# Antibody Fv variants against a Flavobacteriaceae STAS/SEC14 domain-containing protein

The target is a STAS/SEC14 domain-containing protein from Flavobacteriaceae.

Target sequence: MVSTFEFAENVIGVTINSDIDDELMKNLVSMVSERMEEHDKVSLFCELKAGNELSFTAFLRNLGFNVSHRGEFYKIAVVTDESWIKNAFEFKDLIAAADITIYDNENRLEALSWITQ

Starting Fv, numbered sequentially along each chain: VH: QVQLVQSGAEVKKPGSSVKVSCKASGGTFGRSRVGWVRQAPGQGLEWVGSVWPIFGVANYARKFQGRVTITADKSSNIAYMELTSLRFEDTAVYYCARAQRVKSAGGEPSKRKVMAVWGQGTTVTVSS VL: QSALTQPPSASGSPGQSVTISCTGTYNDIGNRDYVSWYQQHAGKVPKLMIFEVSKRPSGVPDRFSGSKSGNTASLTVSGLQAEDEADYYCSSYDTTQFVDVFGGGTKLTVL

All structures, and all gains or losses in binding, are computed rather than measured.

## 1. Heavy-chain Trp52 to Leu and Ala99 to Tyr

When these replacements are introduced, the predicted complex is far weaker than with the starting design. Trp52 in CDR-H2 lies against target Ser33 and Glu37 and hydrogen-bonds to the latter, while Ala99 in CDR-H3 only grazes Glu37. The variant cannot be placed reliably. Leucine lacks the indole's hydrogen-bond donor and tyrosine may crowd the site, so either could be responsible.

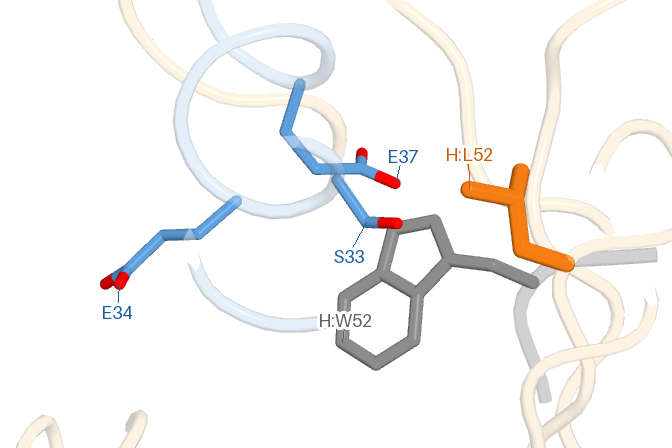
Heavy-chain Trp52 (gray) to Leu (orange), with target Ser33, Glu34 and Glu37 (blue). Only one of the repeated predictions is pictured each time, with dashes for its possible hydrogen bonds; the description keeps to bonds found in a majority of the models.

## 2. Heavy-chain Ile54 to Ser and Arg101 to Lys

Carrying this pair, the binder is predicted to bind worse than the current lead. Ile54 in CDR-H2 contacts target Val67 and Glu72. Arg101 in CDR-H3 forms a salt bridge with target Asp40 and hydrogen-bonds to the backbone of Glu37 and Glu38. The new geometry is uncertain, but serine offers less nonpolar surface, and lysine keeps the charge without arginine's branched array of donors.

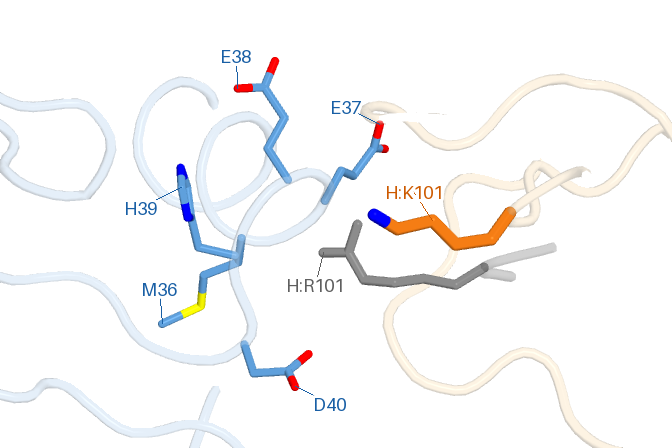
Heavy-chain Arg101 to Lys, with target Met36 through Asp40.

## 3. Heavy-chain Arg33 to Tyr and Phe55 to Tyr

These replacements are expected to weaken the complex greatly. Arg33 in CDR-H1 pairs with target Glu37, and Phe55 in CDR-H2 rests on a largely hydrophobic patch of target Val29, Val32, Ser33, Met36 and Leu63. No dependable binding mode emerges. Losing the charge pair and bringing a hydroxyl onto the patch may both contribute.

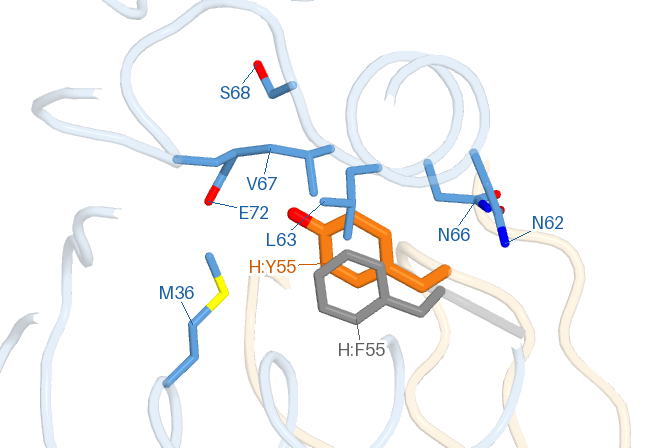
Heavy-chain Phe55 to Tyr, superposed on the current lead's pose, near target Met36, Asn62, Leu63 and Asn66.

## 4. Heavy-chain Ile54 to Asn and Phe55 to Asn

When both asparagines are introduced, the modelled complex is weaker. The original CDR-H2 pair covers nonpolar target residues including Val29, Met36, Leu63 and Val67. Small polar amides probably suit that surface poorly, although the variant's own contacts remain unresolved.

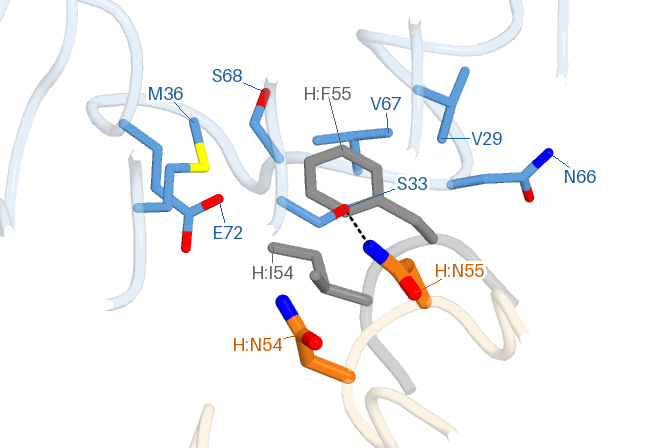
Heavy-chain Ile54 and Phe55 each to Asn, near target Val29, Met36, Val67 and Glu72.

## 5. Heavy-chain Arg31 to Tyr and Arg101 to His

With these replacements, the binder is predicted to bind less well than the current lead. Arg31 in CDR-H1 forms a salt bridge with target Glu72, as Arg101 does with target Asp40. The model gives no trustworthy placement, but neutral tyrosine and mostly neutral histidine would be expected to complement these acids less well.

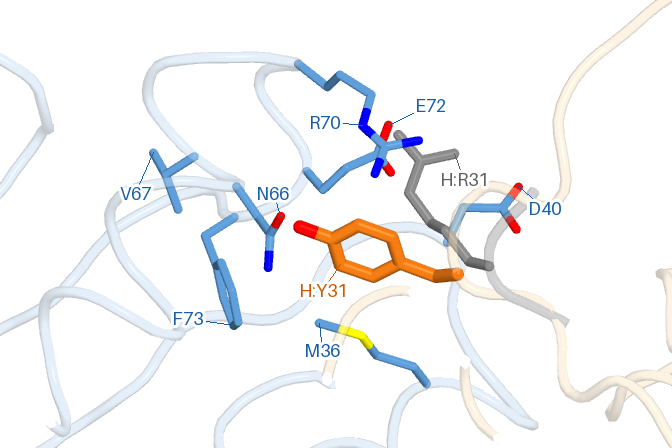
Heavy-chain Arg31 to Tyr, near target Asp40, Arg70, Glu72 and Phe73.

## 6. Heavy-chain Arg31 to Tyr and Ile54 to Val

This pair is expected to weaken the complex, so the starting design remains the current lead. Both original side chains touch target Glu72. Tyrosine removes a complementary charge and valine shortens a packing side chain, but the new contacts are uncertain and the effects cannot be separated.

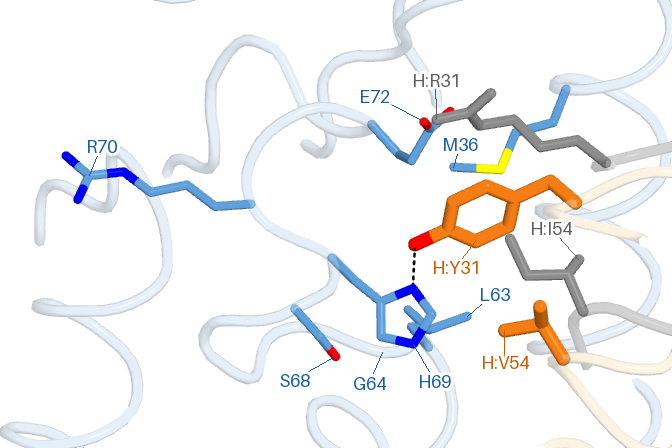
Heavy-chain Arg31 to Tyr and Ile54 to Val, near target Met36, Leu63, His69 and Glu72.

## 7. Heavy-chain Arg112 to Tyr and light-chain Tyr93 to Arg

When these replacements are introduced, the predicted complex is tighter, and both are carried forward. Heavy-chain Tyr112 in CDR-H3 still lies against target Glu38 but gives up arginine's salt bridge to Glu34. Light-chain Arg93 in CDR-L3 now supplies that bridge, where tyrosine offered a hydrogen bond.

Elsewhere, heavy-chain Val57 reaches target Lys26, light-chain Arg32 pairs with target Glu38, and light-chain Thr95 meets target Glu34. The light chain may be well placed to neutralize Glu34, though neither replacement is tested alone.

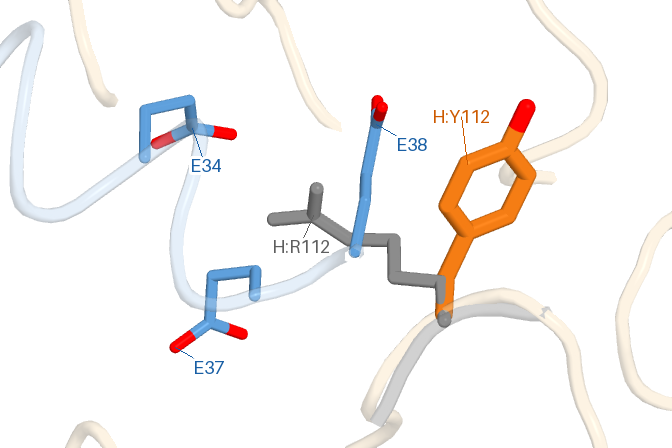
Heavy-chain Arg112 to Tyr, with target Glu34, Glu37 and Glu38.

## 8. Heavy-chain Phe55 to Tyr

Carrying this replacement alone, the binder is predicted to bind worse than the current lead. Tyr55 gains a hydrogen bond to the backbone of target Leu63 and trades contact with Met36 for Asn62. Heavy-chain Ile54 also leaves target Glu72, and heavy-chain Arg101 loses its hydrogen bond to the target Glu38 backbone. Accommodating the hydroxyl seems to cost more than the new bond returns.

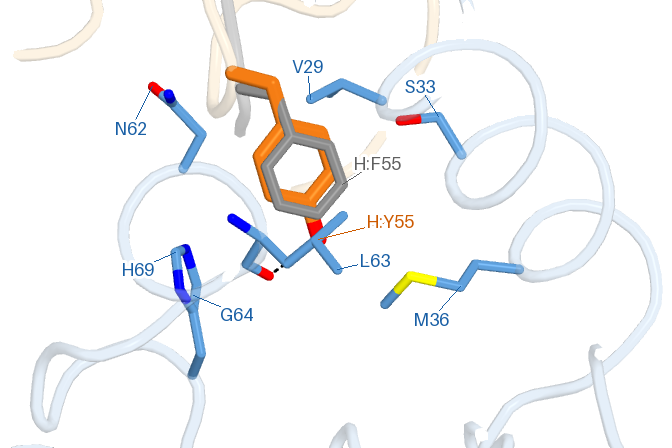
Heavy-chain Phe55 to Tyr, near target Val29, Met36, Asn62 and Leu63.

## 9. Heavy-chain Ser32 to Gly

This CDR-H1 replacement is expected to strengthen the complex, and the variant becomes the current lead. Ser32 has no persistent target contact, and glycine only brushes target Glu37. However, the heavy-chain Arg33 backbone now hydrogen-bonds to Glu37, and heavy-chain Lys113 bonds to the target Met36 backbone, while heavy-chain Arg101 loses its bond to the Glu37 backbone. Glycine's flexibility may let the loop settle more favorably.

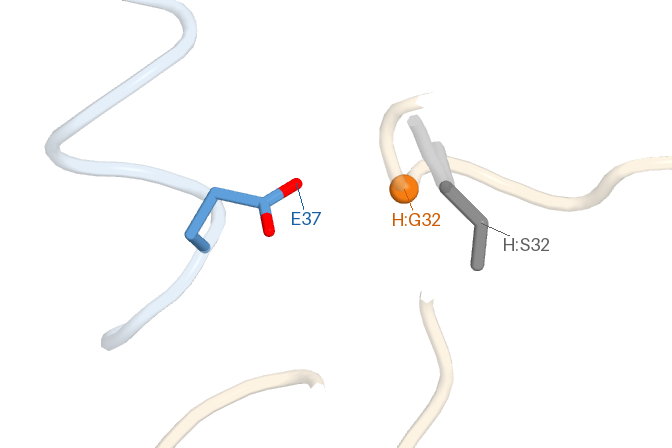
Heavy-chain Ser32 to Gly, with target Glu37.

## 10. Heavy-chain Tyr112 to Arg and light-chain Asp33 to Asn

When this pair is introduced, the modelled complex is tighter, and both replacements are kept. Tyr112 merely rests against target Glu38, whereas the restored arginine also forms salt bridges with Glu34 and Glu38 and hydrogen-bonds to the Glu34 backbone. Light-chain Arg32 loses its own bridge to Glu38.

Light-chain position 33, in CDR-L1, makes no lasting target contact with either side chain. Removing its negative charge could still help against an acidic surface, but its share is unknown.

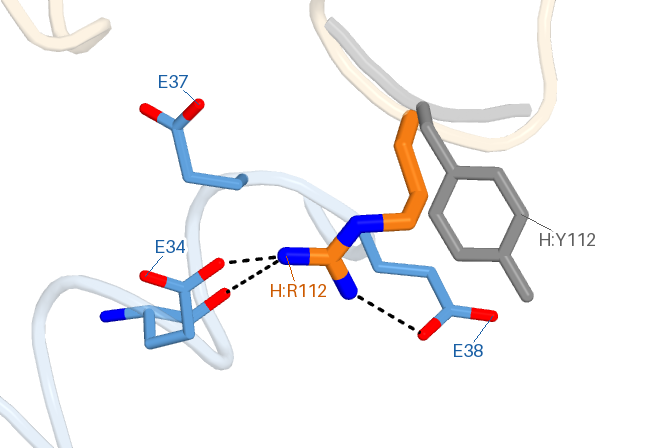
Heavy-chain Tyr112 to Arg, with target Glu34, Glu37 and Glu38.

## 11. Heavy-chain Lys111 to Arg

Carrying this CDR-H3 replacement, the binder is predicted to bind much like the current lead, which stays unchanged. Lysine skims target Glu37 and Glu38, while arginine forms salt bridges with target Glu9 and Glu38. The cost of desolvating and ordering these charges may offset their attraction.

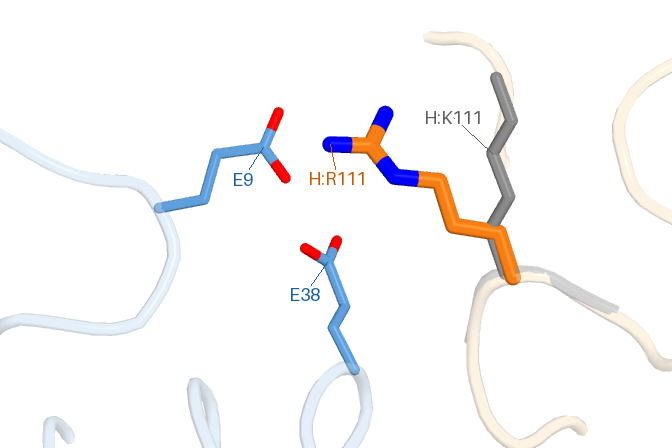
Heavy-chain Lys111 to Arg, with target Glu9 and Glu38.

## 12. Heavy-chain Phe55 to Leu and Arg112 to Asn

These replacements are expected to weaken the complex severely. In the current lead, Phe55 contacts target Val29, Met36, Leu63 and Asn66, and Arg112 bridges target Glu34 and Glu38. The variant's position is poorly defined. Leucine probably covers less of the hydrophobic patch, and short, neutral asparagine cannot form the salt bridges.

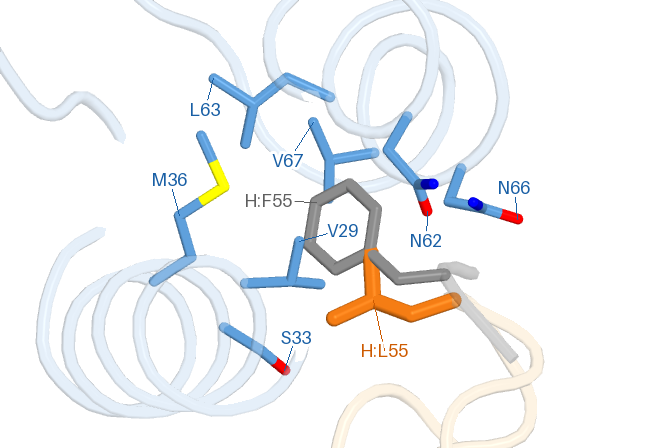
Heavy-chain Phe55 to Leu, near target Val29, Met36, Leu63 and Asn66.

## 13. Light-chain Phe98 to Pro

When proline is introduced here in CDR-L3, the predicted complex is weaker. Phe98 lies across target Ser30, Met31 and Glu34, whereas proline scarcely reaches Glu34. A new contact between heavy-chain Val57 and target Ser30 apparently does not make up for the ring's coverage of the helix.

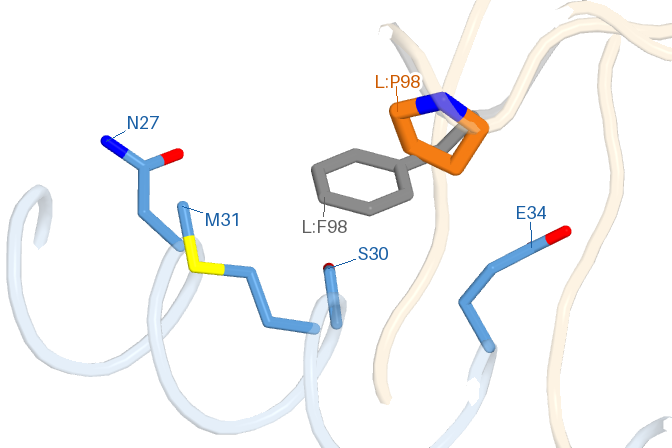
Light-chain Phe98 to Pro, with target Asn27, Ser30, Met31 and Glu34.

## 14. Heavy-chain Ile54 to Arg and light-chain Arg93 to Tyr

Carrying this pair, the binder is predicted to bind far worse than the current lead. Heavy-chain Ile54 touches target Glu72 and hydrogen-bonds through its backbone to target Asn66. Arginine instead pairs with Glu72 and bonds to target His69 and the Leu63 backbone. Light-chain Tyr93 lies against target Glu34 but forfeits the salt bridge. That loss, a rearranged CDR-H2, or both may outweigh the new polar contacts.

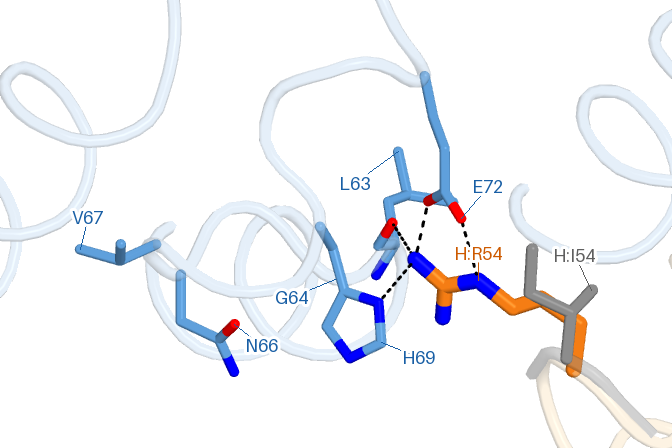
Heavy-chain Ile54 to Arg, near target Leu63, Asn66, His69 and Glu72.

## 15. Light-chain Asn31 to Lys

This CDR-L1 replacement is expected to leave binding essentially unchanged, and it is not retained. Neither side chain engages the target consistently. Heavy-chain Arg112 gains a salt bridge with target Glu37 and light-chain Arg93 settles against target Glu34, without evident net benefit.

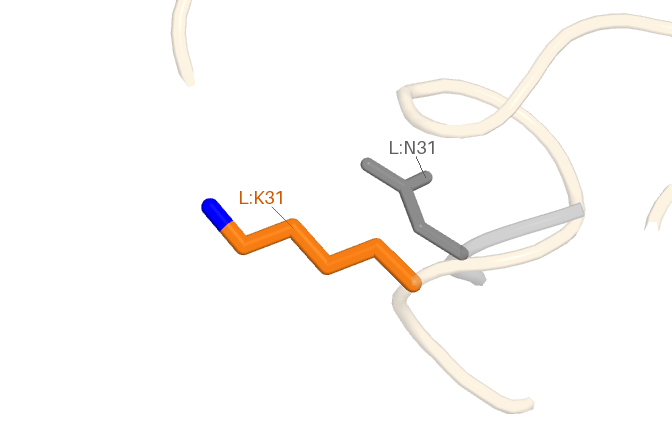
Light-chain Asn31 to Lys, with no target residue near enough to show.

## Final design and what the target favors

The best design is variant 10: VH: QVQLVQSGAEVKKPGSSVKVSCKASGGTFGRGRVGWVRQAPGQGLEWVGSVWPIFGVANYARKFQGRVTITADKSSNIAYMELTSLRFEDTAVYYCARAQRVKSAGGEPSKRKVMAVWGQGTTVTVSS VL: QSALTQPPSASGSPGQSVTISCTGTYNDIGNRNYVSWYQQHAGKVPKLMIFEVSKRPSGVPDRFSGSKSGNTASLTVSGLQAEDEADYYCSSRDTTQFVDVFGGGTKLTVL

It differs from the start by heavy-chain Ser32 to Gly, light-chain Asp33 to Asn and light-chain Tyr93 to Arg. It is predicted to bind far better than the start, with moderate confidence in the modelled interface.

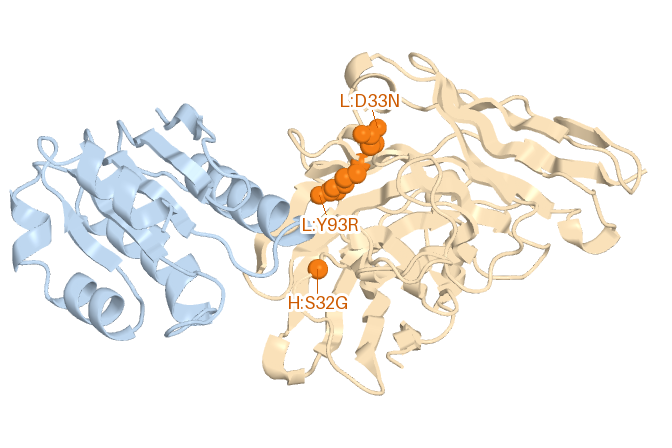
The final complex, with the target pale blue, the binder pale orange and side chains that differ from the start as orange spheres.

The predictions favor arginines facing the target's acids. Heavy-chain Arg31 meets target Glu72, Arg33 meets Glu37, Arg101 meets Asp40, and Arg112 meets Glu34 and Glu38, while light-chain Arg93 also pairs with Glu34. Support for these comes from contacts and paired replacements, so their individual weights are uncertain.

They also favor aromatic and nonpolar packing: heavy-chain Phe55 on the target's Val29, Met36 and Leu63 patch with Ile54 beside it, and heavy-chain Trp52 and light-chain Phe98 along the target helix from Ser30 to Glu37. Glycine is preferred to serine at heavy-chain position 32, probably for its effect on the loop.

The predictions argue against adding a hydroxyl to heavy-chain Phe55, placing proline at light-chain position 98, or making paired replacements that shrink the packing residues or remove the arginines without compensation. Extra salt bridges from heavy-chain position 111 and added charge at light-chain position 31 bring no clear predicted gain.